The target is a type II toxin-antitoxin system VapC family toxin from Cyanophyceae, and the binder is a nanobody.

Target sequence: MSHKKAYIDSGVLITAFQGIQSASIKAYQILNDENRQFASSRFVQLEVLPKATFNKQQEEIEFYETFFLAVNYWATDLEKIIQNAHEIAGTYGLAAMDALHVAAALQIRPLA

Starting nanobody, numbered sequentially along the chain rather than by an antibody scheme: EVQLVESGGGLVQAGGSLRLSCVASGITDPIYFMAWYRQPPGNERDWVATILARLTSYADSVKGRFTVSRDNAKNTLYLQMNSLEPEDTATYYCWDYQNKIWGQGTLVTVSS

Here is the predicted structure of the unmutated complex.
């Protein structure tokens, strides 16, 4: 049985860390799904780690680092991601970071 | 009123094993992000291991010797400690990142 690849963006990680009761249930379900293998990118790291570091939020850093250590697939061709994000944002009217995440996810080609 | 109670600490000879438990009570939502920390006598509290849903991570000093796990049905976090060394002597605390609470701690003493 093949595992589904899931690109986890910054919003899911931030919501899960904040522990807001209603919003965190969906984030928990995604992170706890044993049938999923996780994908990410350095764009997600850039969105979540520097702010937590500047604010000296050690627990928040540990949360993100634990997730990143468990990532199975990294979208690493950054130049191609940026090129594709330009086209995606132009085609679908996405903001820049949303387009980068979509482009990174497509580079991984998640099955779910 | 989530509460965390650790147990399983004690005196053990070097090379021995212990299994710590952290039982959570008063839970209204699933707890999926927890950690073990330890505080050696006269020192700061150090990170030991983290569990994030099904994902685990470990401090370098304990990799291969300690294993963190969860029993969701019992709302219990475990730390299996093998090949114990005198440097592992500390009070061990569980930490709930979602509810931002510590347990009261359980003392582990490893004699040479």
């Amino acid at each position: 049985m093949s595992h589904k690849k899931a690109y986890i963006d910054s919003g899911v990680l931030i919501t899960a860390f904040q522990g807001i009761q209603s919003a965190s249930i969906k984030a928990y379900q995604i992170l706890n799904d044993e049938n999923r293998q996780f994908a990410s990118s350095r764009f997600v790291q850039l969105e979540v780690l520097p702010k937590a570091t500047f604010n000296k939020q050690q627990e928040e850093i540990e949360f993100y680092e634990t997730f990143f250590l468990a990532v199975n697939y990294w979208a690493t061709d950054l130049e191609k991601i940026i090129q594709n994000a330009h086209e995606i944002a132009g085609t679908y009217g996405l903001a820049a970071m949303d387009a980068l995440h979509v482009a990174a996810a497509l580079q991984i080609r998640p099955l779910a | 009123e989530v509460q965390l109670v650790e147990s399983g600490g004690g005196l053990v000879q070097a090379g021995g094993s212990l299994r710590l438990s952290c039982v959570a009570s008063g839970i209204t939502d699933p707890i999926y992000f927890m950690a073990w920390y330890r505080q050696p006598p006269g020192n700061e509290r150090d990170w030991v291991a983290t569990i994030l849903a099904r994902l685990t991570s470990y401090a370098d000093s304990v990799k291969g010797r300690f294993t963190v796990s969860r029993d969701n049905a019992k709302n219990t976090l475990y730390l299996q400690m093998n090949s114990l060394e005198p440097e592992d002597t500390a009070t061990y605390y569980c930490w709930d990142y979602q509810n931002k609470i510590w347990g009261q701690g359980t003392l582990v003493t490893v004699s040479s």

Every structure and every binding effect described here was computed by a model; none was measured in the laboratory.

## Variant 1: Tyr32→Gln

Here is the call for Tyr32→Gln: predicted binding was up, and the mutation was carried into a new template. Residue 32 sits in CDR1 of the nanobody. In the starting model, its tyrosine ring lay against the target's Tyr28, on a helix. The glutamine instead met the target's Asn32, and the whole binder settled into a slightly different pose. Binder Phe33 exchanged target Phe17 for Leu31, Tyr37 gained Glu59, and Tyr97 gained Phe17, while Ala53 lost Leu31 and Leu55 lost Phe38. A polar side chain beside a polar asparagine is a sensible pairing, but with so many contacts moving at once, the gain cannot be pinned on that pair alone.

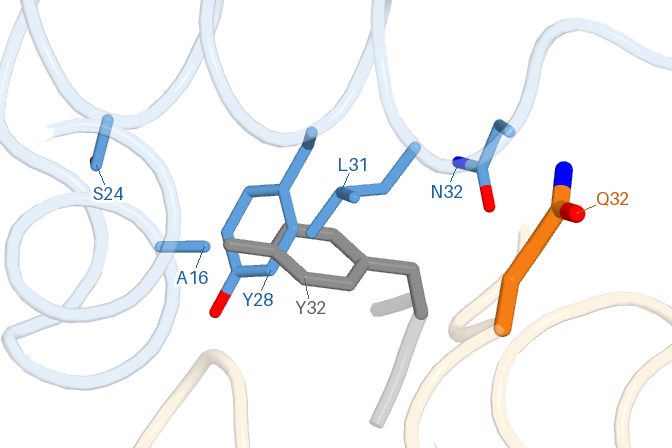
Close-up of Tyr32→Gln, with the old side chain in gray, the new one in orange and target residues Ala16, Ser24, Tyr28, Leu31 and Asn32 in blue. Here and below, any dashes link polar atoms that lie close in one sampled model; the discussion ignores those that don't recur across predictions.

## Variant 2: Leu52→Met

Carrying Leu52→Met, the binder was predicted to form an interaction with the target about as strong as the template's, so the template stayed as it was. Leu52, in CDR2, rested on Phe63 and Thr66, two residues of a target helix. Methionine kept both contacts and also reached Phe67. The likely reason for so little change is that the two side chains are alike: both are nonpolar and close in size. The extra contact brought no clear predicted benefit.

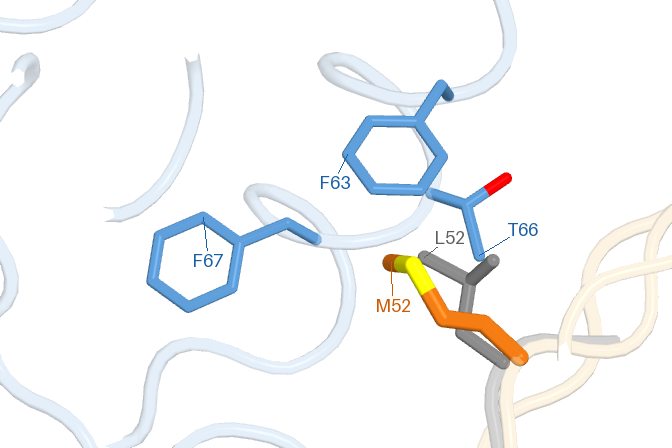
Close-up of Leu52→Met beside target residues Phe63, Thr66 and Phe67.

## Variant 3: Ala53→Tyr

In terms of predicted binding, Ala53→Tyr was a large step backward from the template, which was kept. Ala53 is a CDR2 residue whose small side chain touched the target's Asn32, at the edge of the acidic loop formed by Asp33 and Glu34. With tyrosine there, the model no longer offered a pose that could be trusted, so there are no new contacts to compare. Size is the plainest suspect: a large aromatic ring replaced a single methyl group at a spot already close to the target.

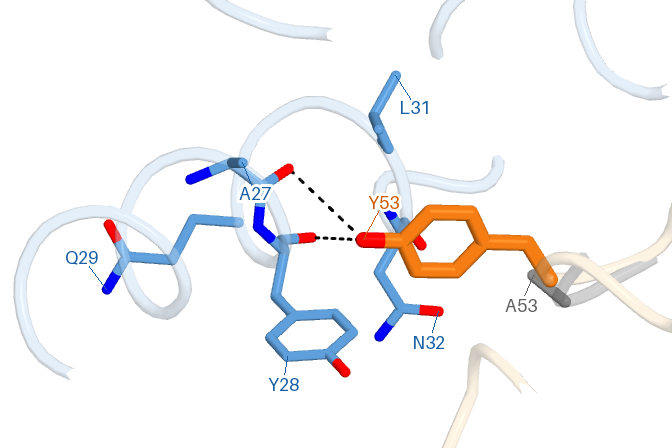
Close-up of Ala53→Tyr beside target residues Ala27, Tyr28, Gln29, Leu31 and Asn32.

## Variant 4: Thr50→Ile

The predicted interaction between the target and the Thr50→Ile variant suffered badly, and the template did not change. Thr50 opens the CDR2 stretch of the interface and lay against the target's Thr66. Isoleucine is only a little larger, yet the model could not place the variant with confidence. What isoleucine lacks is the hydroxyl group, so lost polarity beside Thr66 may have mattered. That remains a guess, since the template showed no hydrogen bond from Thr50.

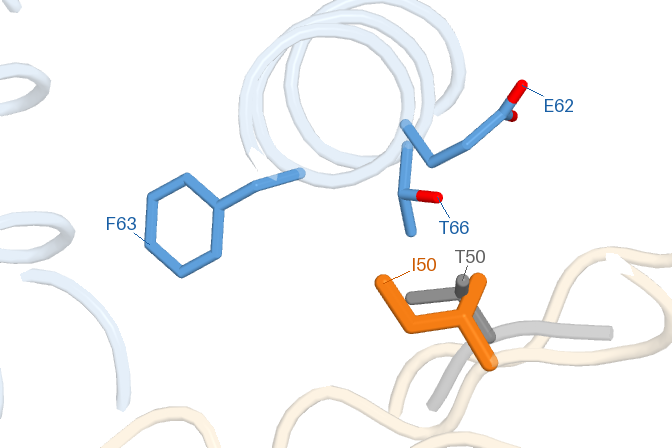
Close-up of Thr50→Ile beside target residues Glu62, Phe63 and Thr66.

## Variant 5: Gln32→Leu, Arg54→Lys and Ser57→Gly

The variant with Gln32→Leu, Arg54→Lys and Ser57→Gly was one to drop: it was predicted to bind the target worse than the template, which therefore stood. In CDR1, Leu32 still touched Asn32 of the target. In CDR2, Arg54 had made a hydrogen bond to the backbone of Asp33 while lying near Glu34; Lys54 stayed near Glu34 but bonded to that residue's backbone instead. Ser57 had both touched and hydrogen-bonded to Thr66, whereas Gly57, having no side chain to offer, was left with only a faint contact. The lost serine bond is a plausible contributor, but the three mutations came together and their shares cannot be separated.

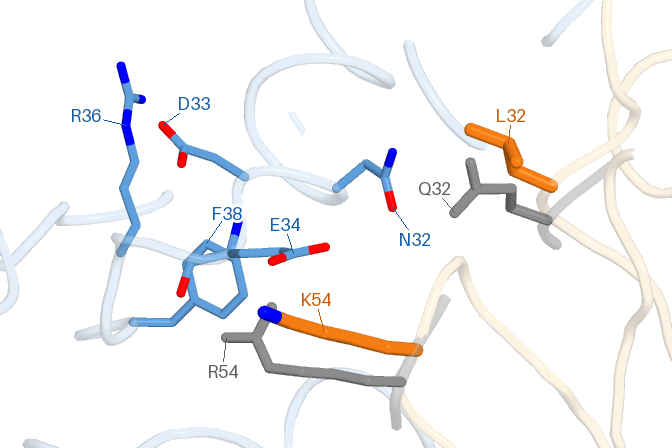
Close-up of Arg54→Lys and Gln32→Leu beside target residues Asn32, Asp33, Glu34, Arg36 and Phe38.

## Variant 6: Ser57→Pro

Here is the call for Ser57→Pro: predicted binding was sharply down, and the template was retained. This mutation tested position 57 by itself. Ser57, near the end of CDR2, had its hydrogen bond and its contact with Thr66 on the target helix. Proline cannot supply a side-chain hydrogen bond, and it also stiffens the backbone. Either could have upset this part of the loop, but the model gave no dependable pose to show which.

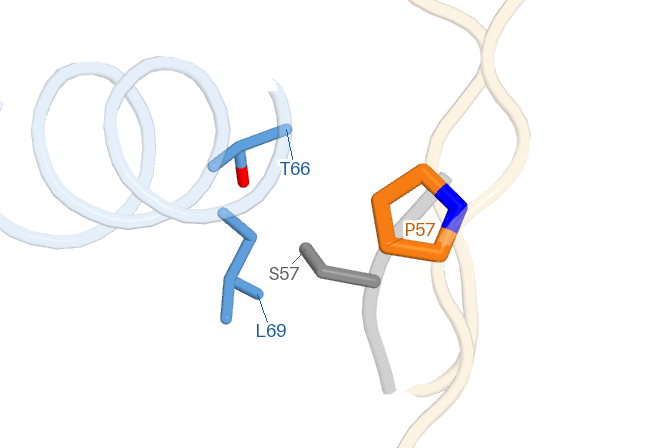
Close-up of Ser57→Pro beside target residues Thr66 and Leu69.

## Variant 7: Ala53→Val

Carrying Ala53→Val, the binder was predicted to form a weaker interaction with the target than the template did, and the mutation was not adopted. Position 53 had already been tried with tyrosine. Valine is a far smaller increase in size, and it kept alanine's contact with the target's Asn32. Nearby, however, Arg54 lost its contact with Glu34. The two results at this position agree with a simple inference: there is little spare room here. The modest addition was predicted to cost something, and the large one a great deal more.

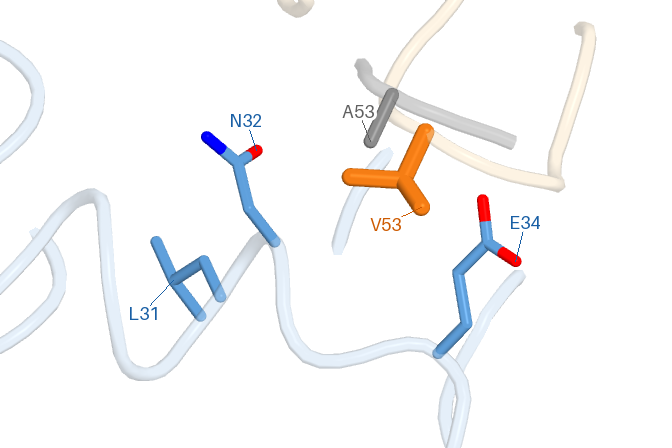
Close-up of Ala53→Val beside target residues Leu31, Asn32 and Glu34.

## Variant 8: Leu52→Phe

In terms of predicted binding, Leu52→Phe was a major step backward from the template, which remained in place. Leu52 sat on Phe63 and Thr66, and one might expect an aromatic ring to do well next to a phenylalanine. The model nevertheless found no reliable placement for it. Methionine, flexible and near leucine in size, had been tolerated here, so the bulk and rigidity of the ring are the likelier problem, rather than any dislike of nonpolar side chains.

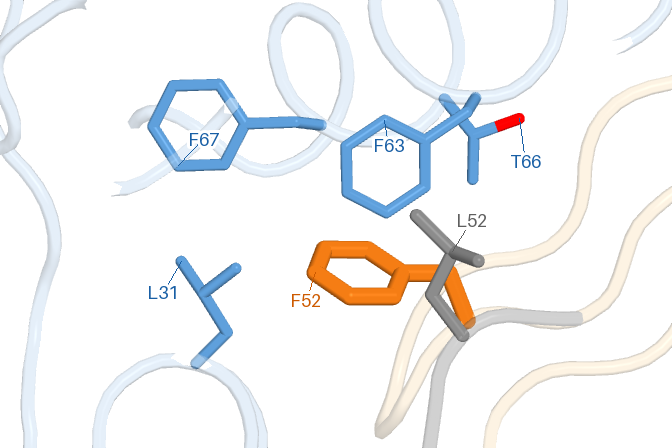
Close-up of Leu52→Phe beside target residues Leu31, Phe63, Thr66 and Phe67.

## Variant 9: Arg54→Ile

The interaction between the target and the Arg54→Ile variant was predicted to suffer, and the template carried on without the mutation. Arg54 had hydrogen-bonded to the backbone of Asp33 and lain beside Glu34. Isoleucine still touched Glu34, but it has no polar group with which to replace the bond. It also put a nonpolar side chain next to an acidic one where a positive charge had been. Losing the hydrogen bond, the charge or both would fit the predicted decline.

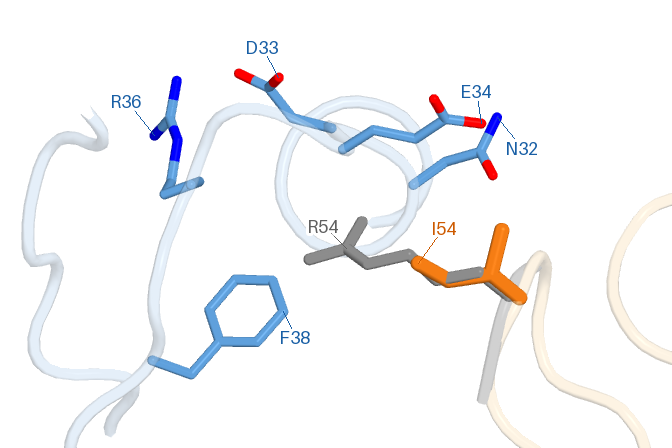
Close-up of Arg54→Ile beside target residues Asn32, Asp33, Glu34, Arg36 and Phe38.

## Variant 10: Thr50→His

The Thr50→His variant was another to drop, predicted to bind the target far worse than the template, which was left unchanged. Thr50 had again been in contact with Thr66. Unlike isoleucine, histidine is polar, yet it too left the model without a pose worth interpreting. Polarity alone therefore does not seem to be enough. Histidine's ring is much larger than threonine's side chain, and the two results together suggest that this position suits something both small and polar.

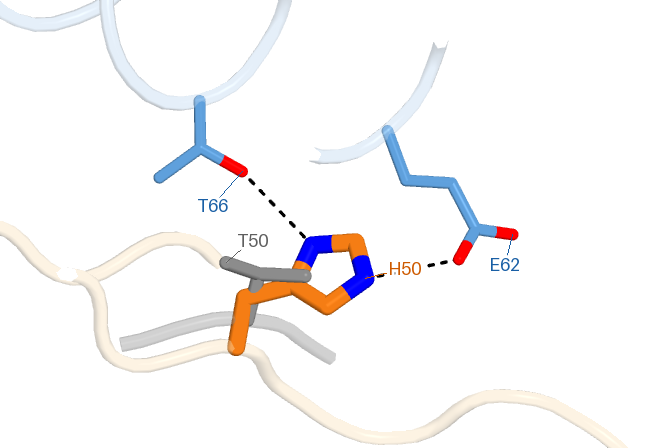
Close-up of Thr50→His beside target residues Glu62 and Thr66.

## Variant 11: Gln98→Glu

Here is the call for Gln98→Glu: predicted binding was up, and the variant became the new template. Residue 98 is in CDR3, where glutamine touched the target's Tyr28. Glutamate is nearly the same size and kept that contact, while adding a negative charge. The one change seen elsewhere was that the neighboring Tyr97 gained a hydrogen bond to the backbone of Glu59. That bond may account for some of the gain, but the contacts do not show how the new charge would have produced it.

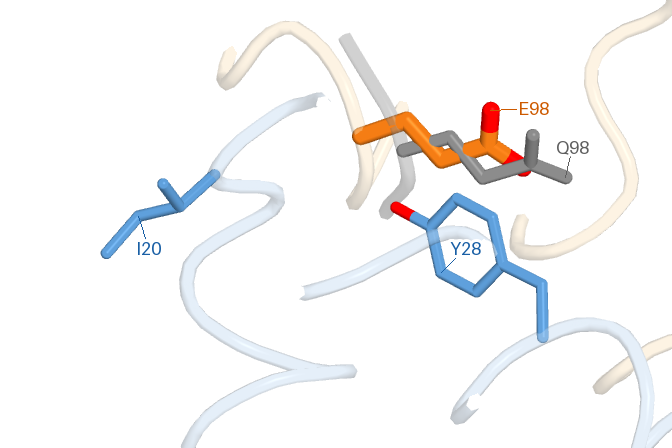
Close-up of Gln98→Glu beside target residues Ile20 and Tyr28.

## Variant 12: Arg54→Tyr, Ser57→Ala and Tyr97→Arg

Carrying Arg54→Tyr, Ser57→Ala and Tyr97→Arg, the binder was predicted to form a much weaker interaction with the target than the template did, and none of the three was kept. In the template, Arg54 hydrogen-bonded to the backbones of Asp33 and Arg36, and Ser57 bonded to Thr66. Tyr97, in CDR3, touched Phe17, Glu59 and Phe63 and bonded to the backbone of Glu59. The variant had no pose firm enough to show what replaced these contacts. All three mutations altered side chains that had been making hydrogen bonds, which may explain the size of the loss, though not which mutation did the most harm.

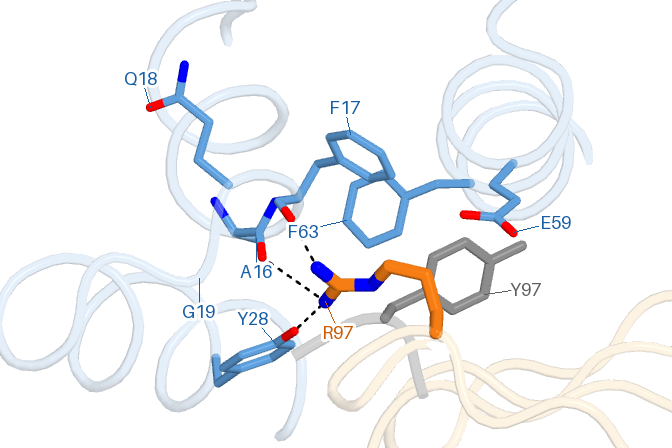
Close-up of Tyr97→Arg beside target residues Ala16, Phe17, Gln18, Gly19, Tyr28, Glu59 and Phe63.

## Variant 13: Ile31→Pro, Leu52→Thr and Arg54→His

In terms of predicted binding, the combination of Ile31→Pro, Leu52→Thr and Arg54→His was a large improvement over the template, and all three were carried forward. Residue 31, in CDR1, had no steady contact with the target before or after. Thr52 gave up leucine's contact with Phe63 and only grazed Thr66. His54 kept both hydrogen bonds, to the backbones of Asp33 and Arg36, and moved from Glu34 to Phe38. Elsewhere, Gln32 met Asn32, Phe33 exchanged Leu31 for Thr66, and Tyr37 gained Gln58, while Ser57 lost its bond and close contact with Thr66. Histidine is both polar and aromatic, which suits its new surroundings, but nothing here isolates its effect from the other two.

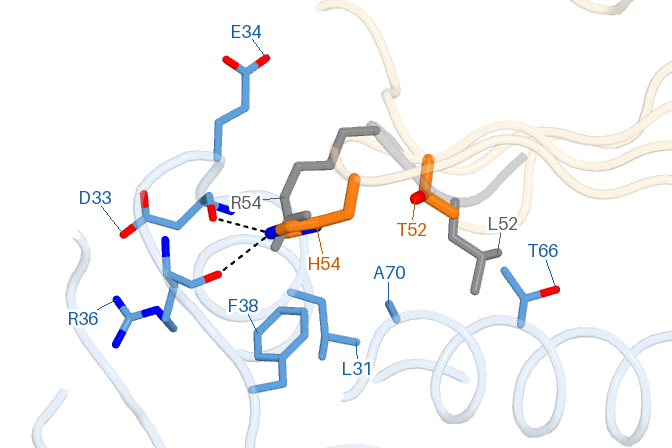
Close-up of Arg54→His and Leu52→Thr beside target residues Leu31, Asp33, Glu34, Arg36, Phe38, Thr66 and Ala70.

## Variant 14: Thr50→Arg, His54→Asn and Ser57→Asn

The predicted interaction between the target and the variant with Thr50→Arg, His54→Asn and Ser57→Asn suffered severely, so the template held. Thr50 had been against Thr66, His54 had held its two backbone hydrogen bonds and its contact with Phe38, and Ser57 now made only light contact with Thr66 and Leu69. No trustworthy pose emerged for the variant. Arginine is long and charged where small threonine had sat, which fits the earlier trouble with larger side chains at position 50, but the other two mutations may have contributed.

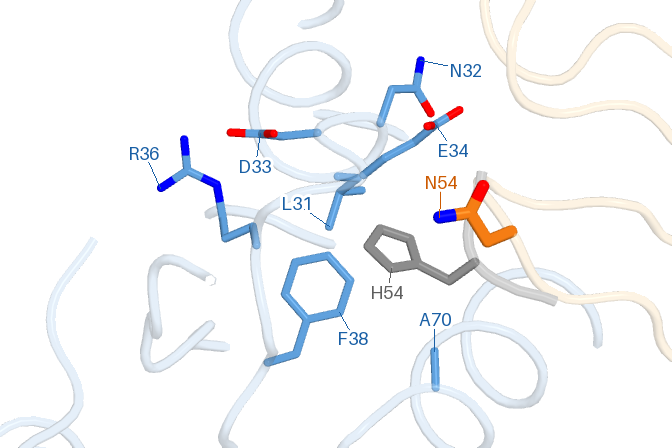
Close-up of His54→Asn, with the variant laid onto the earlier design's pose, beside target residues Leu31, Asn32, Asp33, Glu34, Arg36, Phe38 and Ala70.

## Variant 15: Gln32→Asp, Leu55→Gln and Glu98→Phe

The variant with Gln32→Asp, Leu55→Gln and Glu98→Phe was also one to drop, predicted to bind the target far worse than the template, which stayed in use. Gln32 had touched the target's Asn32, and Glu98 had both met Tyr28 and hydrogen-bonded to Asn32. Leu55, in CDR2, had rested on Leu69 and Ala70, a nonpolar patch of helix. The model could not settle on a pose for the variant. Putting polar glutamine on that patch and removing the hydrogen-bonding glutamate both look unfavorable, but their effects cannot be told apart.

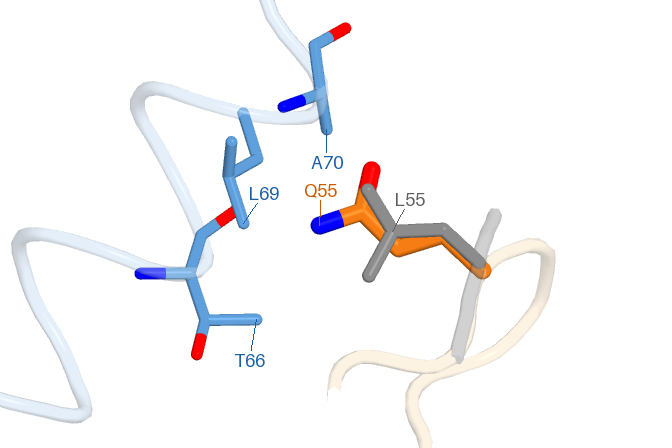
Close-up of Leu55→Gln, with the variant laid onto the earlier design's pose, beside target residues Thr66, Leu69 and Ala70.

## Variant 16: His54→Asn, Ser57→His and Tyr97→Arg

Here is the call for His54→Asn, Ser57→His and Tyr97→Arg: predicted binding was far down, and the template was not replaced. This time the contacts could be read. Asn54 lost both backbone hydrogen bonds and made only weak contact with Leu31, Glu34 and Phe38. His57 did gain a hydrogen bond to Thr66 and a contact with Leu69. Arg97 still touched Phe17 and Phe63 but lost Glu59, along with the hydrogen bonds that Tyr97 had made to Tyr28 and to the backbone of Glu59. The bonds lost at 54 and 97 probably outweighed the one gained at 57.

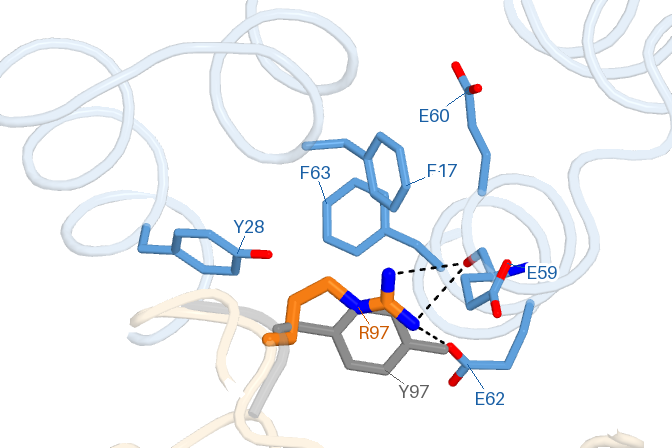
Close-up of Tyr97→Arg beside target residues Phe17, Tyr28, Glu59, Glu60, Glu62 and Phe63.

## The final design

The best design overall was the template set by variant 13, which carried Ile31→Pro, Tyr32→Gln, Leu52→Thr, Arg54→His and Gln98→Glu, and was predicted to bind far better than the starting nanobody: EVQLVESGGGLVQAGGSLRLSCVASGITDPPQFMAWYRQPPGNERDWVATITAHLTSYADSVKGRFTVSRDNAKNTLYLQMNSLEPEDTATYYCWDYENKIWGQGTLVTVSS

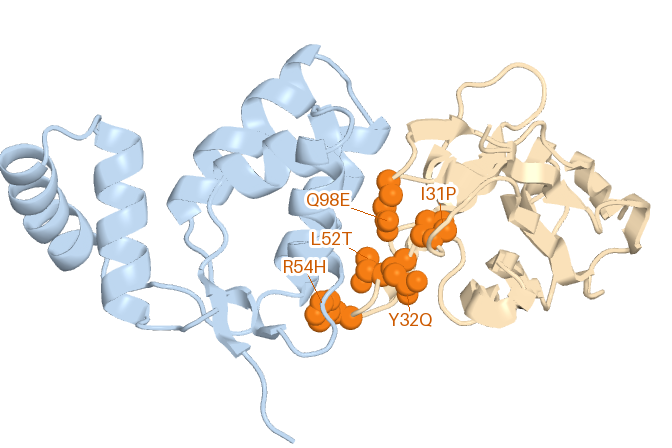
The whole final complex, with the target in pale blue, the binder in pale orange and the side chains that differ from the start shown as orange spheres.

## What this target wants from a binder

The predictions favor a CDR2 that stays compact and polar where it meets the target. Position 50 wants a small, polar threonine against Thr66; isoleucine and histidine each failed there on their own. Position 53 wants alanine, with predicted losses growing as the side chain did. Position 52 accepted leucine or methionine, and threonine within a successful combination, but not phenylalanine.

Position 54 wants a side chain that can hydrogen-bond to the backbones of Asp33 and Arg36. Arginine and histidine both did so, and histidine belonged to the best design, though its own share is unknown. Isoleucine was predicted to be worse by itself, and asparagine appeared only in combinations that did poorly. At position 57, proline is best avoided. The serine's bond to Thr66 seems less essential, since the best design went without it.

In CDR1, glutamine at 32 is favored beside Asn32. In CDR3, glutamate is favored at 98, near Tyr28 and Asn32. Tyr97 appears worth keeping for its contacts with Phe17, Glu59 and Phe63, and Leu55 for the nonpolar patch at Leu69 and Ala70, but replacements at both were tried only alongside other mutations, so those two lessons are tentative. Phe33, Tyr37 and Trp47 also touch the target in the final model; they were never varied, so their importance is untested.